Q: The target is the bacterial regulatory protein GemA: MPDVSSDREYRRRALAKIHIAKKELGLSDEEYRDLVSSAVPGKQSAADLTDGELRLLLDRLAELGWRPRLPRVAERPLPPMVWKARELWLQLHRAGKVHNPSWAALGRFTKRMTGVGDLRRLSVKQATVVIEALKQWLERVE

The starting minibinder is: SPFFSLSAFFLGLADEMEDYSDHEIDEIFNVLSSGDKKKIRKLGKKYPELFDENADEVAEYMEYLN

Predicted starting complex, target first:
Amino acid sequence: MPDVSSDREYRRRALAKIHIAKKELGLSDEEYRDLVSSAVPGKQSAADLTDGELRLLLDRLAELGWRPRLPRVAERPLPPMVWKARELWLQLHRAGKVHNPSWAALGRFTKRMTGVGDLRRLSVKQATVVIEALKQWLERVE
Amino acid sequence: SPFFSLSAFFLGLADEMEDYSDHEIDEIFNVLSSGDKKKIRKLGKKYPELFDENADEVAEYMEYLN
């Protein structure tokens, strides 16, 4: 007999991961609903998905660039300036200036600008460089 | 701070929701991820065992993450 308790634990954590991914990728509610419906036609809520459909949705979120982090590394809150950089990155994506809205893409941009790709390890000065670059990019007319 | 990363916070909450339905869990995470402090404070009143007296701090943290 399958372990029902283990299935419930999987579902709770899968639902948490889906919402983590939605937030970390910066998906709007509309983009998220469209993603769910494209992955599982006829459904718009993760709570209505089967275990297999939840896995499929998580795979789709990973294809968009979401990278699950190890709990120990993720135990520190991100610095305030990193969250500001994330907000600007998503604004650039919505404005059509950035193709990939993922945290990984922001990390690659950050590495190009500062030499440090791990956003959790940015210094205040490094985060300032990134934020100012993103603000200038967003404010460019063209 | 009692809150680390978004991942650590949400996965930790999931481990605390053993007696919650999938729809309740989805509602909780939808409201939290919205960053709406008023909605999050209401969520804390609706599920006091989950948030204890921390709903205001949770609301501030989630707004900050947005």

All structures and binding effects discussed here are predictions, not measurements.

Summarise what the binder change H23D does to binding.

A: Predicted binding is greatly reduced. His23, in the binder's second helix, rests against target Ala47 and hydrogen-bonds to Asp48. The mutant has no reliable placement on GemA, plausibly because aspartate puts a negative charge beside Asp48. The starting design remains the template, the best so far, on which each new mutant is built.

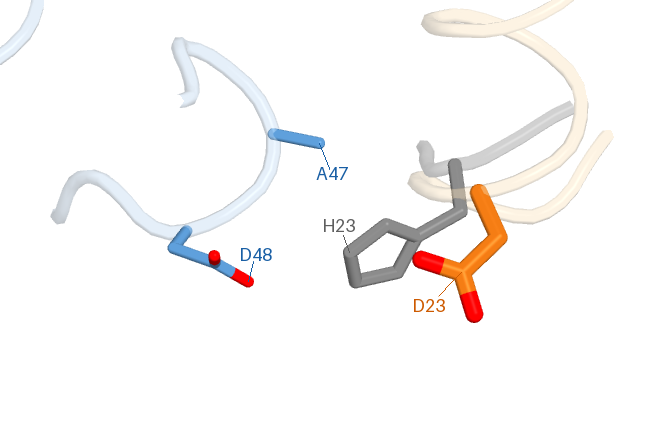
H23D near target Ala47 and Asp48, with the old side chain gray, the new one orange and target residues blue. Here and below, any dashes link polar atoms that lie close in one sampled model; the discussion ignores those that don't recur across predictions.

Q: I only have budget for mutants that improve binding. Does S5M with S33W qualify?

A: It doesn't; predicted binding goes down sharply. Binder Ser5 lies in a loop with no lasting target contact, while Ser33, in helix 2, shares a backbone hydrogen bond with target Lys23. With both enlarged, no convincing complex forms, and this pair alone cannot show which change is responsible.

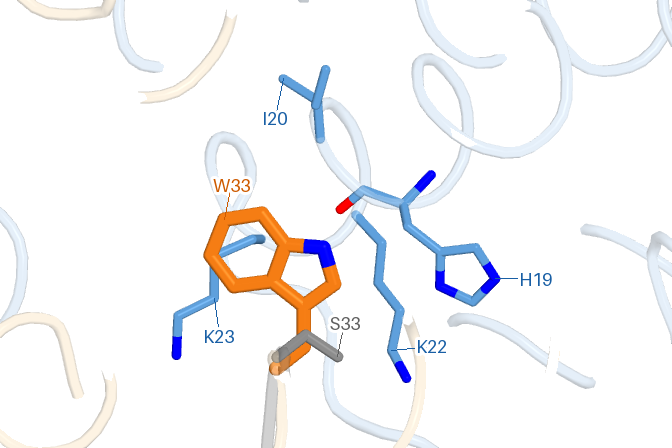
S33W with target His19, Ile20, Lys22 and Lys23.

Q: What is your best estimate: does S5M alone strengthen, weaken or preserve binding?

A: It weakens it greatly, by this estimate. The binder again lacks a dependable pose, which the contacts don't explain, since Ser5 has no steady partner to lose. Because S5M is enough to cause a large drop, the previous mutant says little about S33W.

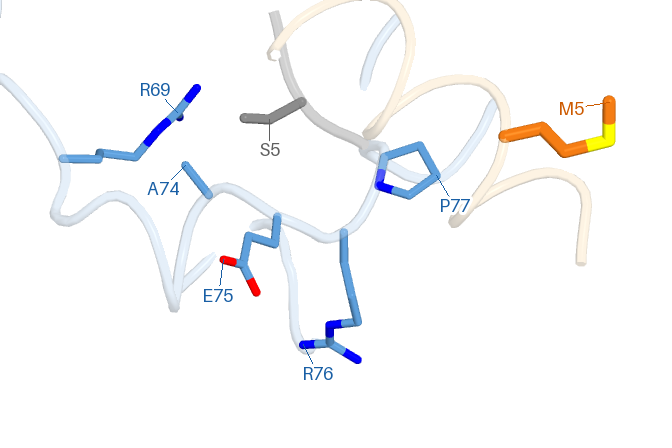
S5M with target Arg69, Ala74, Glu75, Arg76 and Pro77.

Q: If S7F is made, would you call the result a stronger or weaker binder?

A: Much weaker, as modelled. Ser7, in binder helix 1, sits against target Ile20. With phenylalanine there, the binder's placement becomes uncertain, suggesting that the ring is too bulky for this spot despite its hydrophobic neighbour.

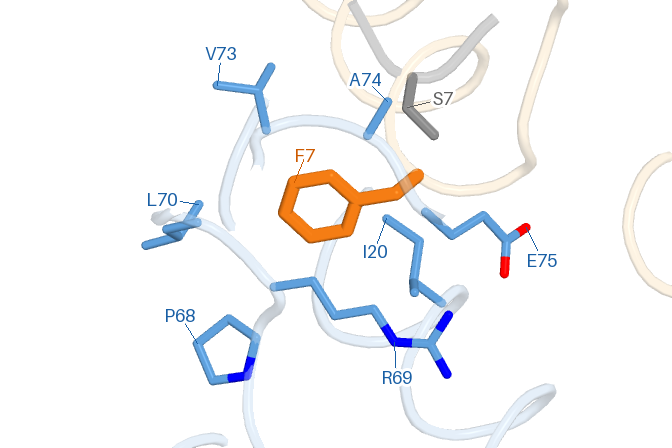
S7F with target Ile20, Pro68, Arg69, Leu70 and nearby residues.

Q: I need a short answer for my report: what is the expected effect of D15A?

A: It is expected to diminish binding greatly. Asp15, in binder helix 1, forms a salt bridge with target Arg13. Alanine has no charge to pair with that arginine, which probably explains why the mutant finds no clear binding position.

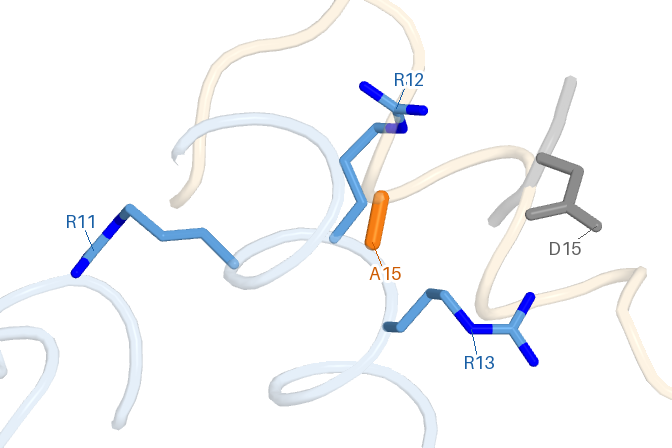
D15A with target Arg11, Arg12 and Arg13.

Q: Would S21T with N30F help or hurt the interaction?

A: Help, by a large predicted margin. In binder helix 2, Asn30 meets only target His19, whereas Phe30 also reaches Asp29 and Arg33. Binder loop residue 21 grazes target Arg8 as either serine or threonine, and elsewhere binder Phe4 gains contact with target Trp83. The broader packing of Phe30 is the likelier cause, though the two changes are not separated here. Both enter the template.

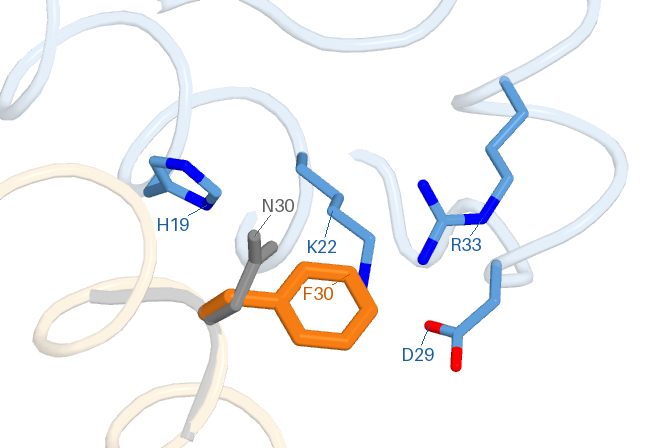
N30F with target His19, Lys22, Asp29 and Arg33.

Q: Summarise the consequence of F4D on this new template.

A: Greatly reduced binding is predicted. Phe4, in the binder's opening loop, leans on target Trp83, and with aspartate the complex is no longer well defined. A small charged group is presumably a poor substitute for one aromatic ring meeting another.

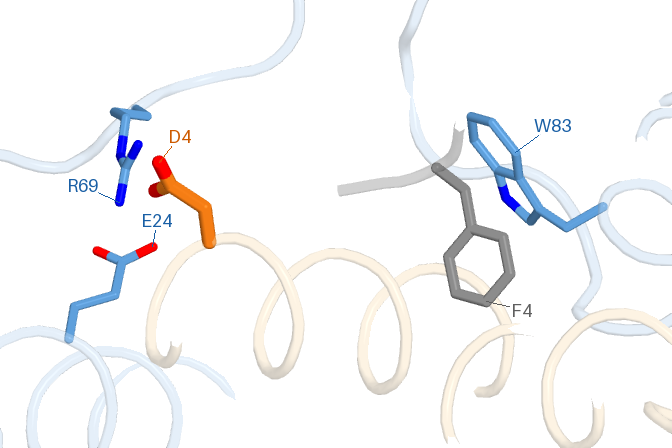
F4D with target Glu24, Arg69 and Trp83.

Q: Does F30H qualify for my budget?

A: It doesn't; computed binding falls steeply. Binder Phe30 spans target His19, Asp29 and Arg33, but the histidine mutant cannot be placed with confidence. Histidine keeps a flat ring, so the site seems to need the greater size or hydrophobicity of phenylalanine.

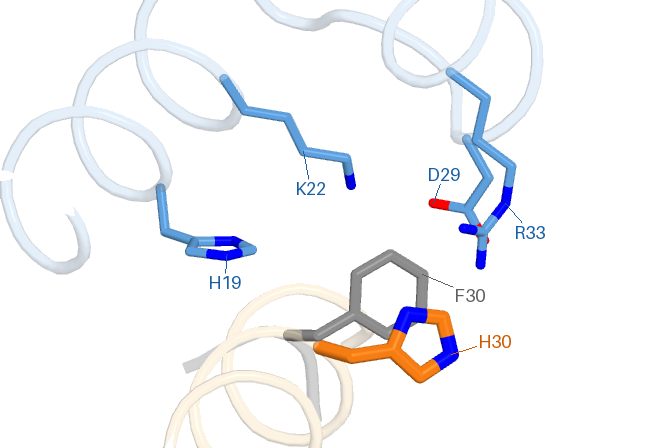
F30H with target His19, Lys22, Asp29 and Arg33.

Q: By your estimate, does A8Q strengthen, weaken or preserve binding?

A: It weakens it a great deal, by this estimate. Ala8, in binder helix 1, only brushes target Pro77, and glutamine does the same. These contacts offer no explanation for the loss.

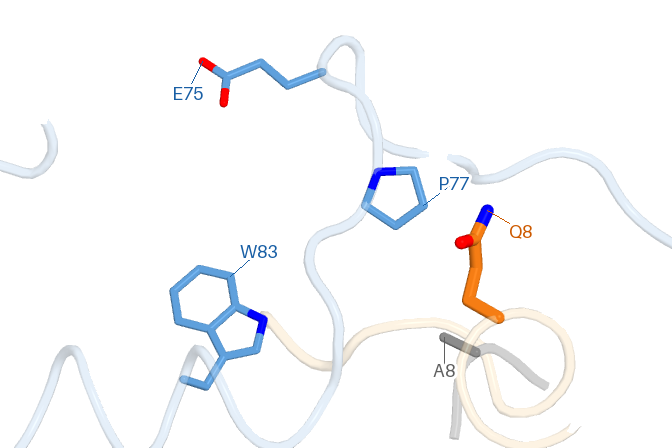
A8Q with target Glu75, Pro77 and Trp83.

Q: With F30V, would you call the binder stronger or weaker?

A: Far weaker, in the prediction, and without a settled pose. Valine is hydrophobic, but probably too short to cover target His19, Asp29 and Arg33 as binder Phe30 does, and its branching suits a helix less well. Taken with asparagine and histidine, it suggests that this position needs both reach and a nonpolar surface.

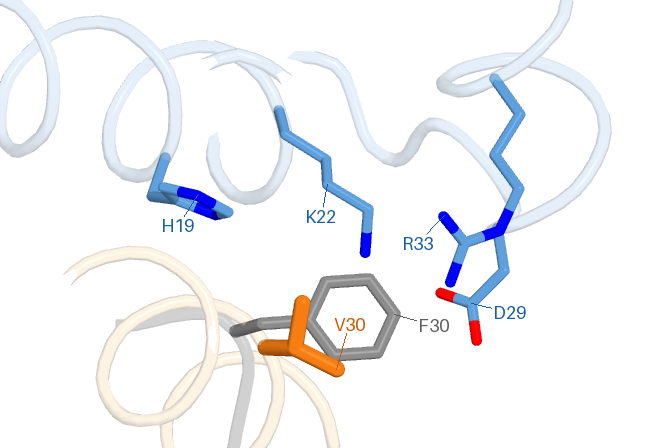
F30V with target His19, Lys22, Asp29 and Arg33.

Q: Briefly, what is the expected effect of A8F with E18D?

A: They are expected to diminish binding severely. Binder Ala8 skims target Pro77, and binder Glu18, in a loop, skims target Arg12. The mutant has no trustworthy pose, yet such light contacts reveal neither why nor which change matters.

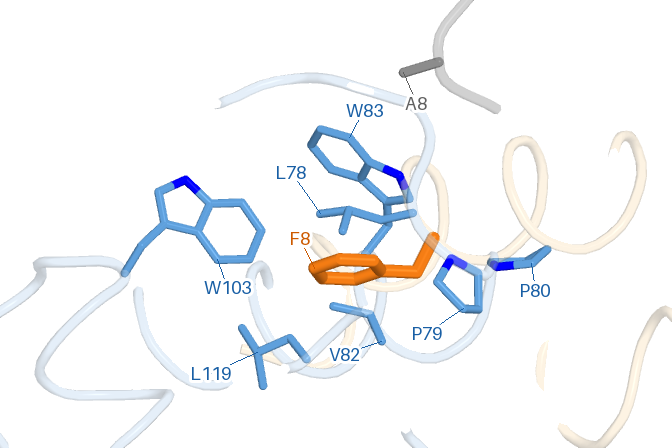
A8F with target Leu78, Pro79, Pro80, Trp83 and nearby residues.

Q: Would E49K help or hurt?

A: Help, and greatly, as computed. Position 49, in binder helix 4, holds no steady target contact as glutamate or lysine, but the binder shifts. Its Leu6 now meets target Glu24, its Phe30 gains a backbone hydrogen bond with target Lys22, and its Ser33 lies against target His19. Meanwhile, binder Phe4, Glu57 and Asn66 let go of target Trp83, Lys84 and Lys23, respectively. The charge reversal appears to act indirectly, though the contacts don't show how. E49K joins the template.

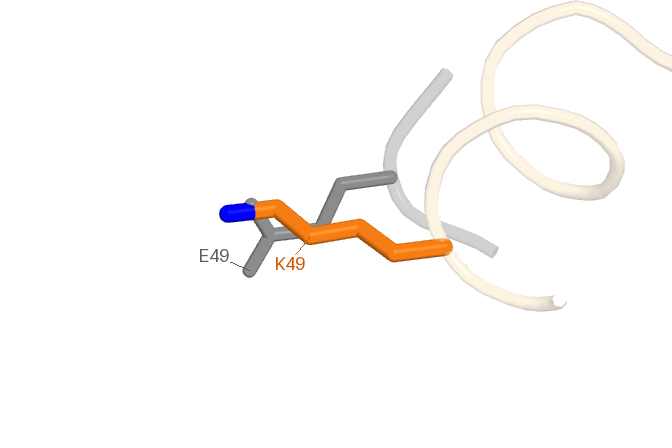
E49K, with no target residue close enough to be drawn.

Q: Summarise the binding consequence of H23D with S33A.

A: Modelled binding is greatly reduced, with no reliable complex. In the template, binder His23 contacts target Ala47 and hydrogen-bonds to Asp48, while binder Ser33 touches target His19 and Lys22, hydrogen-bonding to the latter. H23D is damaging alone in the starting design and may account for this too, leaving the effect of S33A unknown.

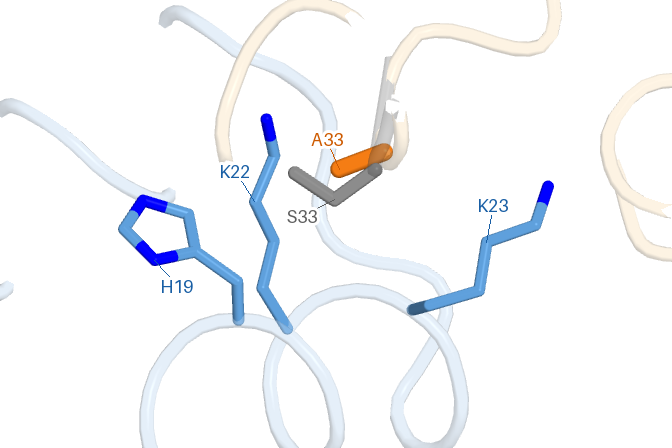
S33A with target His19, Lys22 and Lys23.

Q: Does F29M with D56E earn a place in my budget?

A: It doesn't; predicted binding goes far down. Met29, in binder helix 2, touches target Ala16 and His19 just as Phe29 does, and binder residue 56, in helix 4, has no stable target partner either way. However, the pose moves. Binder Leu6 loses target Ile20 and Glu24, and binder Phe30 loses its backbone hydrogen bond with target Lys22. In exchange, binder Leu11 reaches target Leu70 and binder Asn66 hydrogen-bonds to target Lys23. The rigid ring at 29 may help seat the helix, but D56E could also contribute.

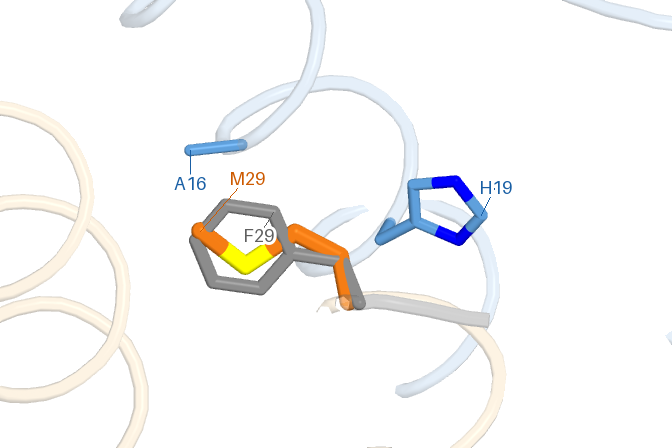
F29M with target Ala16 and His19.

Q: Would you estimate that S7L strengthens, weakens or preserves binding?

A: It weakens it markedly, by this estimate. In the current template, binder Ser7 hydrogen-bonds to the backbone of target Arg69. Leucine has no hydroxyl and makes only glancing contact with target Lys17, Ile20, Pro68 and Arg69. The binder shifts, and its Leu6, Phe10 and Asp22 lose target Glu24, His19 and Leu15, respectively. As with S7F, a large hydrophobic side chain seems to fit poorly.

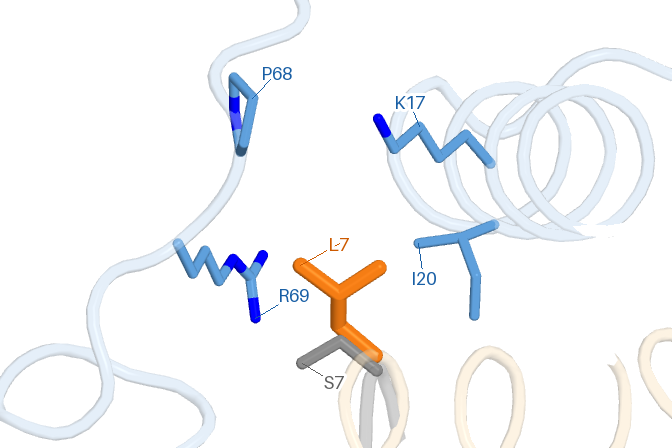
S7L with target Lys17, Ile20, Pro68 and Arg69.

Q: If D26F and L65Y are made, is the binder stronger or weaker?

A: Much weaker, as predicted, with no clear docking position. Asp26, in binder helix 2, nestles against target Leu15 and Ala47 and hydrogen-bonds to His19 and Ser45. Leu65, in binder helix 4, hardly reaches target Lys23. Phenylalanine adds bulk and cannot make those hydrogen bonds, so D26F is the likelier cause, though it is not isolated.

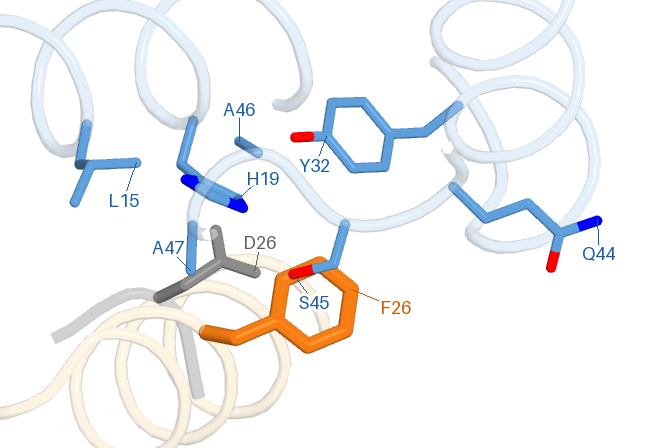
D26F with target Leu15, His19, Ser45, Ala47 and nearby residues.

Q: Which design is best overall?

A: The template carrying S21T, N30F and E49K, which has a confidently modelled interface and is predicted to bind far better than the start: SPFFSLSAFFLGLADEMEDYTDHEIDEIFFVLSSGDKKKIRKLGKKYPKLFDENADEVAEYMEYLN

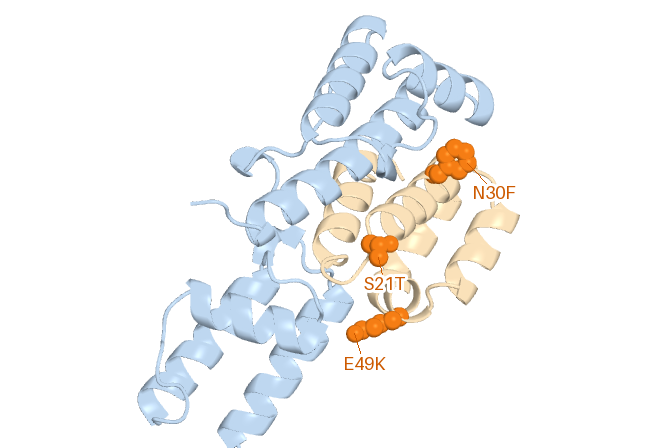
The whole final complex, with the target pale blue, the binder pale orange and side chains that differ from the start as orange spheres.

Q: What does GemA want from a binder?

A: The predictions favor two helices that lay hydrophobic side chains along the target helix running through Arg12, Leu15, Ala16, His19 and Ile20. Binder Leu6, Phe10, Leu11, Ala14, Ile25 and Phe29 supply that surface. Binder Phe30 extends it to target Asp29, Tyr32 and Arg33, and does far better than histidine or valine.

Around this core, they favor matched polar partners. Binder Asp15 pairs with target Arg13, and binder Asp22 with target Arg8 and Arg11. Hydrogen bonds link binder His23 to target Asp48, binder Asp26 to target His19 and Ser45, and the binder's small Ser7 and Ser33 to target Arg69 and Lys22, respectively. Away from the interface, lysine is preferred to glutamate at binder position 49.

On the binder, the predictions disfavor an acid at 23, removal of the acid at 15 and hydrophobic bulk at 7. They also penalize S5M, A8Q and F4D, so positions at the edge of the interface should not be assumed free to vary.